The target is a cupin domain-containing protein from Betaproteobacteria.

Target sequence: MGGPDYSPVFGGCVEGDRMMVAVMRAPAGKFADLHSHPNEQWIYILEGRLEFHIEDQVQILGPGAVIYIPAEKLHKAGALPDSDCVFFTCKDAASGLHGTKHPE

Starting antibody Fv, numbered sequentially along each chain: VH: EVQLQQSGAELARPGASVKLSCKASGYISTNHFMQWVKQRPGQGLEWIGAIKAFDGETRYIQNFKGKATLTADKSSSTAYMQLSSLASEDSAVYYCARFPTYDDNYARSYWGQGTSVTVSS VL: DIVMTQSPASLSMAIGEKVTIRCITSTDLKKILNWYQQKPGEPPKLLISEASNLAPGVPSRFSSSGYGTDFVFTIENMLSEDVADYYCLQIRHVPATFGGGTKLEIK

The two are predicted to dock like this:
């Protein structure tokens, strides 16, 4: 399963009645465009490092980090160049799988 | 614990090719780039390029395009660098390395012991 | 390519003195700058990652700070075992680039 046009992230997704979960791969050195989605999103980093941007904050997070993205909050992220970032993620199923790219 | 074991010293004539190896022991992710670095005697560190074993993606600094060719073998956890058309300026120590990244909440970096390449007529 | 201007190129210090090495970069690295130590005949050893995080087993007399384009590496109370070459390394952008190095000697 591939990601939307605004993100190079790809992986496998399983959709339940209320929740979607996935193990996703962010390719090393590639960055998603700024975007939002109606789902709350949780991310748990399994491998590699993710540079994460939300609300004027920039964080570089590695394995064991838990990231919370509130509903409709603009964010973007990318894996550092040295490694792919592999992460687990979940969202609610009712709001769809993909978000909305922020017009630049 | 991860160790990077590099192949032995090489003595070559101008115009020849050599292929250096770097074998990882212990756990190492195929998602991480294996880096290659050159150091001439008494000189600093010079990045050559890198390879990601997961999909074979390579990166090279412009100076080494055509000079160095990187390959990797996932089944043996071994990365290779072939240097072609050897000249005296290729005489150096060559390192394989993993640059800092997280495996277990710590940033870790591993370097091989280096392989000396000497080009002489 | 990112230019890493490391200074000084060489430095002679007495035991117990404070060592300061700088790395100025041509592009904003955020905090993604690393410091390595290399002793003669050895591969480089990671001292500090991400501008300020000590690698495991590295003594607390080593420290670094910086964000963006200006980074500083410090050894408090130099010891004889600190005689080595020191390099900054950026890995935020491809190609990765090293600073020119600093040779640290005992005065």
């Amino acid at each position: 399963m591939g990601g939307p046009d605004y993100s190079p992230v790809f992986g496998g997704c399983v959709e339940g009645d209320r929740m979607m979960v996935a193990v996703m791969r962010a390719p090393a050195g590639k960055f998603a465009d700024l975007h939002s989605h109606p789902n709350e999103q949780w991310i748990y980093i399994l491998e590699g490092r993710l540079e994460f941007h939300i609300e004027d904050q920039v964080q570089i997070l590695g394995p064991g980090a838990v990231i919370y993205i509130p509903a409709e909050k603009l964010h973007k992220a990318g894996a550092l160049p040295d490694s792919d970032c592999v992460f687990f993620t979940c969202k609610d199923a009712a709001s769809g799988l993909h978000g909305t790219k922020h017009p630049e | 614990e991860v160790q990077l074991q590099q192949s032995g010293a090489e003595l070559a004539r101008p115009g020849a090719s050599v292929k250096l190896s770097c074998k990882a022991s212990g756990y190492i992710s195929t998602n991480h780039f294996m880096q290659w670095v050159k150091q001439r005697p008494g000189q600093g560190l010079e990045w050559i390029g890198a390879i990601k074993a997961f999909d074979g993606e390579t990166r090279y600094i412009q100076n080494f395009k055509g000079k160095a060719t990187l390959t990797a073998d996932k089944s043996s956890s071994t990365a290779y660098m072939q240097l072609s058309s050897l000249a005296s300026e290729d005489s150096a120590v060559y390192y394989c390395a993993r640059f800092p990244t997280y495996d277990d909440n710590y940033a870790r970096s591993y370097w091989g012991q280096g392989t000396s390449v000497t080009v002489s007529s | 390519d990112i230019v890493m201007t490391q200074s000084p190129a060489s430095l002679s210090m007495a035991i117990g003195e404070k060592v300061t090495i700088r790395c100025i970069t041509s592009t904003d690295l955020k905090k993604i700058l690393n410091w390595y130590q290399q002793k003669p005949g050895e591969p480089p050893k990671l001292l500090i990652s991400e501008a300020s995080n000590l690698a495991p087993g590295v003594p607390s007399r080593f420290s670094s700070s910086g964000y963006g384009t200006d980074f500083v590496f410090t050894i408090e109370n130099m010891l004889s075992e600190d005689v080595a070459d020191y390099y900054c390394l950026q890995i935020r952008h491809v190609p990765a680039t090293f600073g020119g190095g600093t040779k640290l000697e005992i005065k």

All structures and effects described here come from computation, and none from experiment.

## Mutant 1

Our model estimates that heavy-chain K52→Y and N105→G, with light-chain R92→K, diminish binding relative to the starting design, which remains the current lead. There, K52 forms a salt bridge with target D84 and R92 another with target E51, while N105 only grazes target P63. The mutant has no reliable pose. Tyrosine cannot supply the charge that pairs with D84, but its share of the loss is unknown.

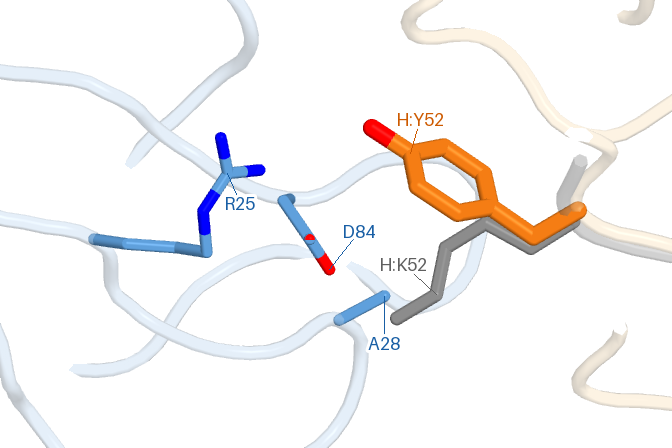
Heavy-chain K52→Y overlaid on the earlier pose near target R25, A28 and D84, with the old side chain gray, the new one orange and target residues blue. Dashes in these pictures mark polar contacts in a single prediction; the text follows the consensus of the predictions, so the two can differ.

## Mutant 2

With heavy-chain H32→N, F54→R and T101→V, the binder may well bind more avidly, as modelled. In CDR-H1, N32 trades histidine's hydrogen bond to target S83 for one to the target D82 backbone, still resting on S83. In CDR-H2, R54 keeps phenylalanine's packing on target R25, despite their like charges, and adds a salt bridge to target D84. V101 gives up threonine's hydrogen bond to D82. All three are carried forward as the current lead.

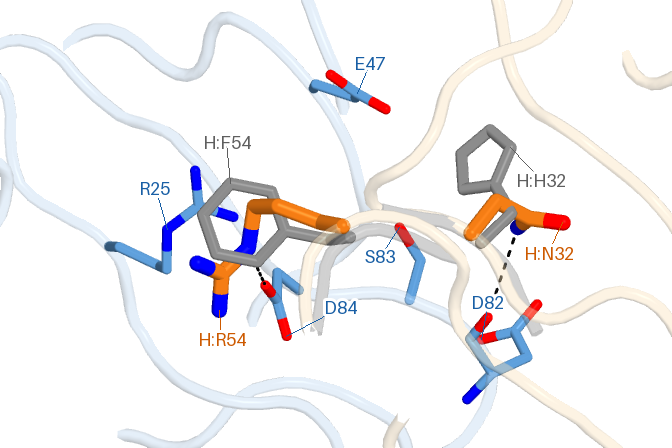
Heavy-chain H32→N and F54→R near target R25, D82, S83 and D84.

## Mutant 3

Predicted binding strength for the heavy-chain F33→T, Y102→W and D104→A mutant seems far lower than for the current lead. F33 ordinarily lies against target D82, their backbones hydrogen-bonded, while Y102 packs on target R49 and D104 brushes target P63. The mutant cannot be placed with confidence. Reshaping two aromatic contacts at once may be the cause.

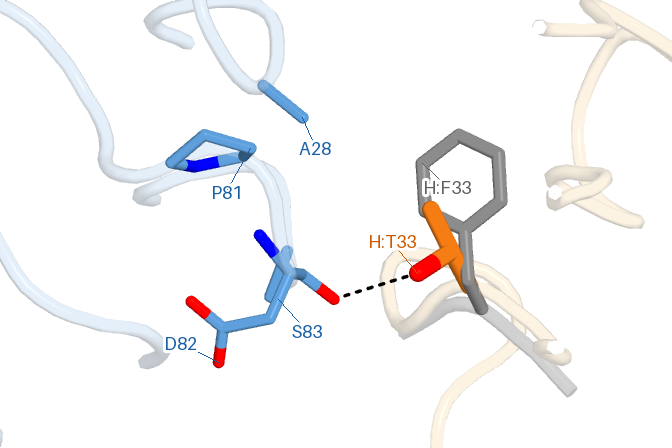
Heavy-chain F33→T near target A28, P81, D82 and S83.

## Mutant 4

Our model estimates that heavy-chain A107→L leaves binding essentially unchanged. Alanine at this CDR-H3 position makes no lasting contact, whereas the longer leucine reaches target R49, and the heavy-chain P100 backbone gains a hydrogen bond to the same arginine. These additions bring no clear advantage, and the current lead stays.

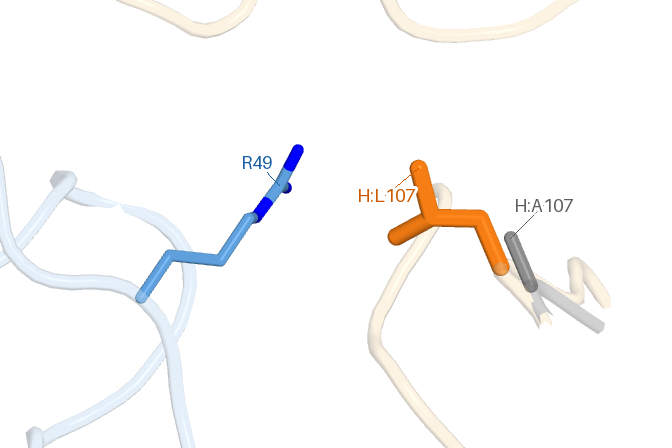
Heavy-chain A107→L beside target R49.

## Mutant 5

With light-chain V94→Y, the binder is expected to bind less avidly. Both side chains pack on target P81 from CDR-L3. Tyrosine adds a hydrogen bond to the P81 backbone, but heavy-chain R59 loses its own, suggesting that the larger ring displaces a useful partner. Valine is retained.

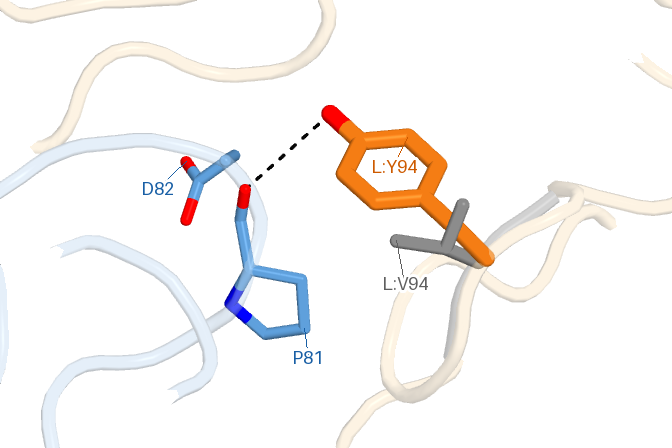
Light-chain V94→Y near target P81 and D82.

## Mutant 6

Computed binding for the heavy-chain S29→R, N32→F and R59→I mutant falls far below that of the current lead. All three original residues form hydrogen bonds with the target: S29 to E47, N32 to the D82 backbone, and R59 to the backbones of A28 and P81. No dependable pose emerges, plausibly because phenylalanine and isoleucine side chains cannot make such bonds and arginine is much bulkier than serine.

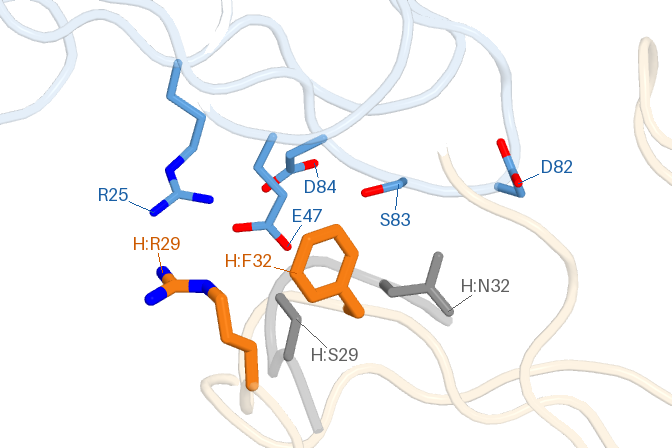
Heavy-chain N32→F and S29→R overlaid on the earlier pose near target E47, D82 and S83.

## Mutant 7

Our model estimates that heavy-chain S29→A and F33→L, with light-chain I91→V, sharply diminish binding. Alanine lacks the hydroxyl that bonds to target E47, and leucine lacks the flat ring that lies on target D82. I91 only skims target P81 and D82. The CDR-H1 changes are thus the likelier causes, though the mutant's pose is too uncertain to tell.

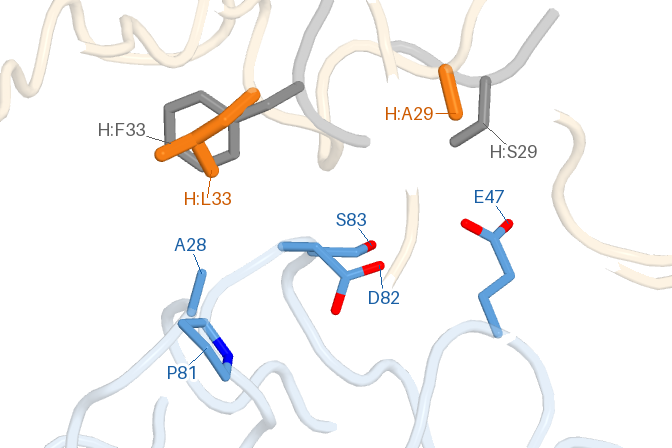
Heavy-chain F33→L and S29→A near target E47 and D82.

## Mutant 8

With heavy-chain N32→R alone, the binder is predicted to bind far less avidly. Asparagine fits against target S83 and bonds to the target D82 backbone, whereas arginine yields no convincing pose. Although acidic target residues lie nearby, the site probably lacks room for so long a side chain.

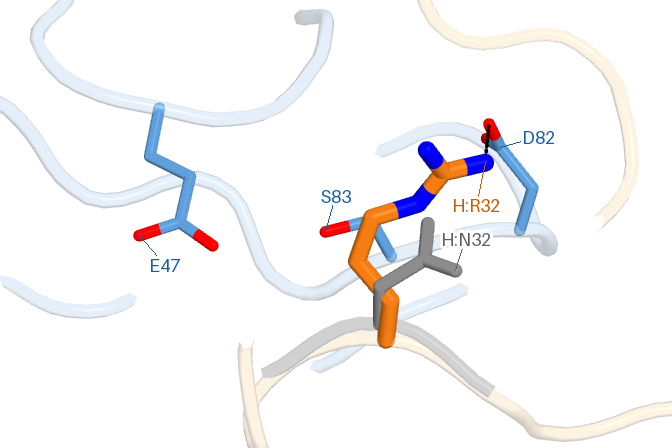
Heavy-chain N32→R near target E47, D82 and S83.

## Mutant 9

Modelled binding strength for heavy-chain R54→L seems lower than for the current lead. Leucine preserves the packing on target R25 and removes the like-charge pairing, but forfeits the salt bridge to target D84. Attraction to D84 apparently outweighs repulsion from R25, so arginine stays.

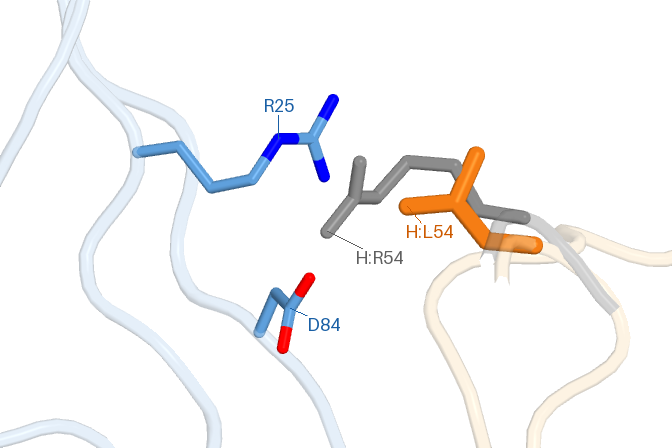
Heavy-chain R54→L near target R25 and D84.

## Mutant 10

Our model estimates that heavy-chain Y102→I, with light-chain K30→M and R92→L, greatly weakens binding. In the current lead, Y102 packs on target R49, K30 rests on target V58, and R92 pairs with target E51. The mutant finds no trustworthy pose. Losing the ring or the salt bridge could each contribute.

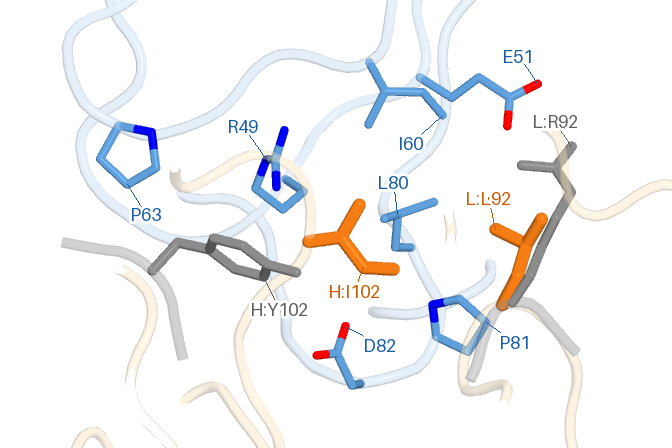
Heavy-chain Y102→I and light-chain R92→L overlaid on the earlier pose near target R49, E51 and P63.

## Mutant 11

With heavy-chain R54→P and D104→T and light-chain R92→Q, the binder is expected to bind much less avidly. The arginines' salt bridges to target D84 and E51 are no longer possible, and proline may also distort CDR-H2. D104 has only a glancing contact with target P63 to lose. The mutant's placement remains unresolved.

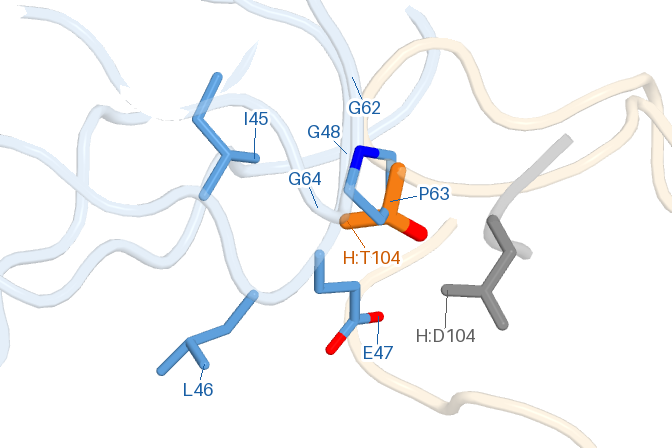
Heavy-chain D104→T overlaid on the earlier pose near target G62, P63 and G64.

## Mutant 12

Predicted binding for the heavy-chain N32→D, R59→L and D104→N mutant is far weaker than for the current lead, and no pose is well supported. Aspartate resembles asparagine in shape, but its side chain cannot normally donate a hydrogen bond to the target D82 backbone. Leucine likewise cannot replace the bonds from R59 to target A28 and P81. The change at D104, marginal to target P63, may matter less.

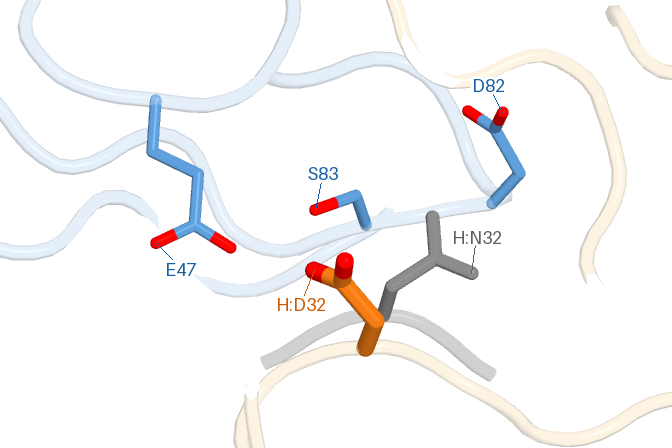
Heavy-chain N32→D near target E47, D82 and S83.

## Mutant 13

Our model estimates that light-chain I91→D boosts binding. Isoleucine scarcely reaches target P81 and D82, while aspartate sits close to the like charge of D82, so the local contacts do not explain the gain. The benefit may be indirect: in light-chain CDR-L1, K30 now packs on target E51 and K31 bonds to the target I60 backbone. This mutant becomes the current lead.

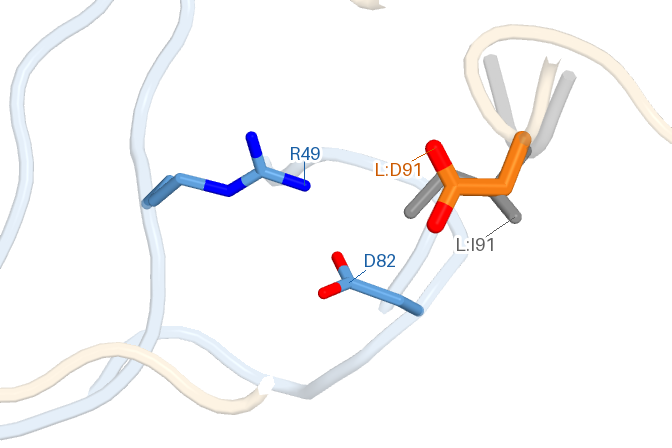
Light-chain I91→D near target R49 and D82.

## Mutant 14

With light-chain I32→V, the binder may well bind just as before, according to the model. Isoleucine spans target I60 and L80, while the shorter valine touches only L80, and light-chain K30 loses its contact with target E51. The extra reach seems dispensable, and the current lead is unchanged.

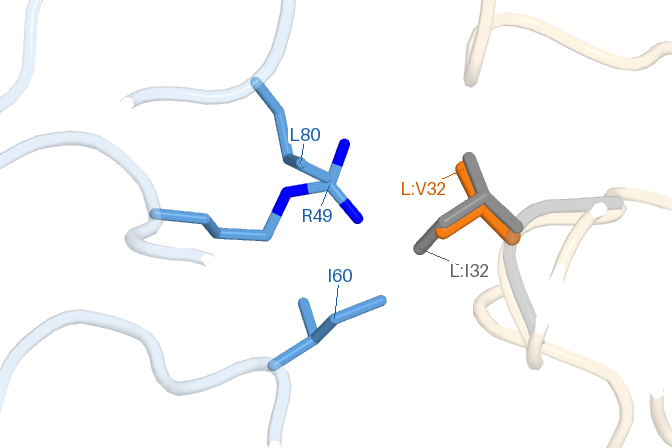
Light-chain I32→V near target I60 and L80.

## Mutant 15

Computed binding strength for heavy-chain A107→L with light-chain I32→V and N53→K seems higher than for the current lead. L107 again reaches target R49, V32 keeps L80 but not I60, and position 53 makes no persistent contact before or after. In the heavy chain, Q35 gains a hydrogen bond to target D82, F99 packs on D82, and the P100 backbone bonds to R49 as Y102 loses its own bond there.

A107→L and I32→V each look neutral alone, the former before I91→D was present, and N53→K is never tested singly, so none can take the credit. All three enter the current lead.

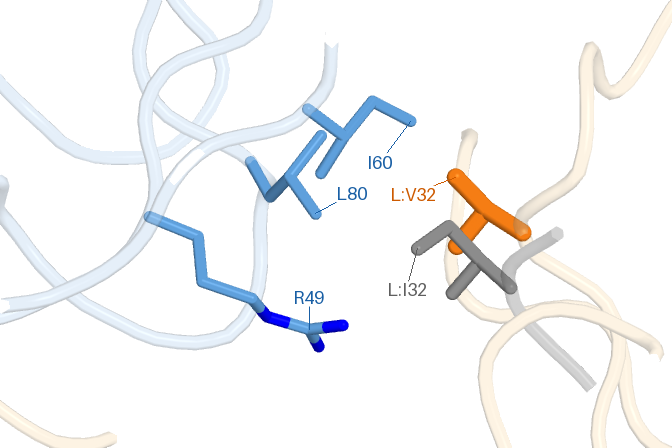
Light-chain I32→V near target R49, I60 and L80.

## Mutant 16

Our model estimates that light-chain K30→Y makes no real difference to binding. Tyrosine keeps lysine's packing on target V58 and extends to E51, while light-chain V32 regains target I60. The broader contact brings no evident gain, so lysine stays.

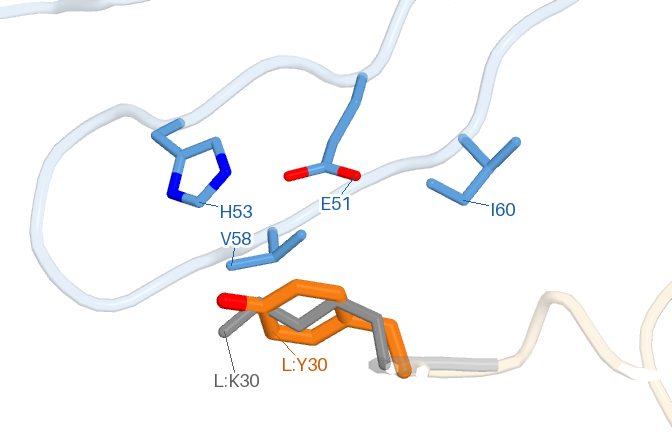
Light-chain K30→Y near target E51, H53, V58 and I60.

## What the predictions favor

The best design is mutant 15, which has a confidently modelled interface and is predicted to bind far better than the start. It carries heavy-chain H32→N, F54→R, T101→V and A107→L, and light-chain I32→V, N53→K and I91→D.

Final sequence: VH: EVQLQQSGAELARPGASVKLSCKASGYISTNNFMQWVKQRPGQGLEWIGAIKARDGETRYIQNFKGKATLTADKSSSTAYMQLSSLASEDSAVYYCARFPVYDDNYLRSYWGQGTSVTVSS VL: DIVMTQSPASLSMAIGEKVTIRCITSTDLKKVLNWYQQKPGEPPKLLISEASKLAPGVPSRFSSSGYGTDFVFTIENMLSEDVADYYCLQDRHVPATFGGGTKLEIK

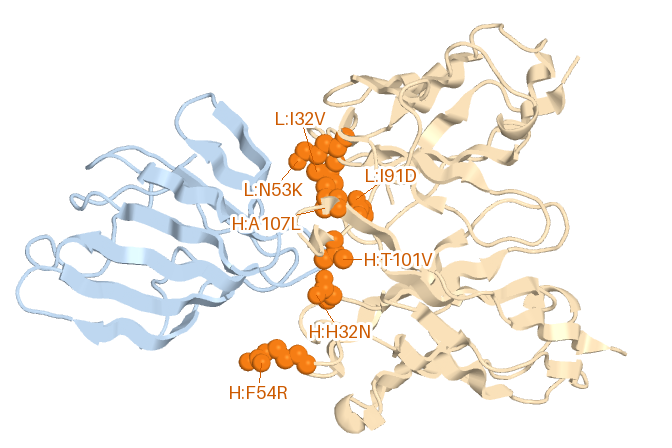
The final complex, with the target pale blue, the binder pale orange and side chains that differ from the start as orange spheres.

The predictions favor a largely polar grip on the target's P81–D84 loop and neighboring R25 and E47. In the heavy chain, S29, N31, Q35 and R59 supply hydrogen bonds, and F33 and F99 lay their rings against D82. Position 32 appears to suit a compact, neutral polar residue, and position 54 prefers arginine to leucine, although neither the N32 contacts nor the R54 salt bridge stand out in the final model.

Complementary charges pair heavy-chain K52 with target D84, light-chain R92 with target E51, and light-chain E50 with target R49, on which heavy-chain Y102 and L107 also pack. Modest nonpolar side chains suffice at light-chain 32 and 94, against target L80 and P81. Light-chain D91 is favored despite the acidic D82 beside it.

The predictions argue against arginine at heavy-chain 32 and tyrosine at light-chain 94. Replacing heavy-chain S29, F33, K52, R59 or Y102, or light-chain R92, also looks risky, though that evidence comes only from combined substitutions. Extra contact alone is no assurance of stronger predicted binding.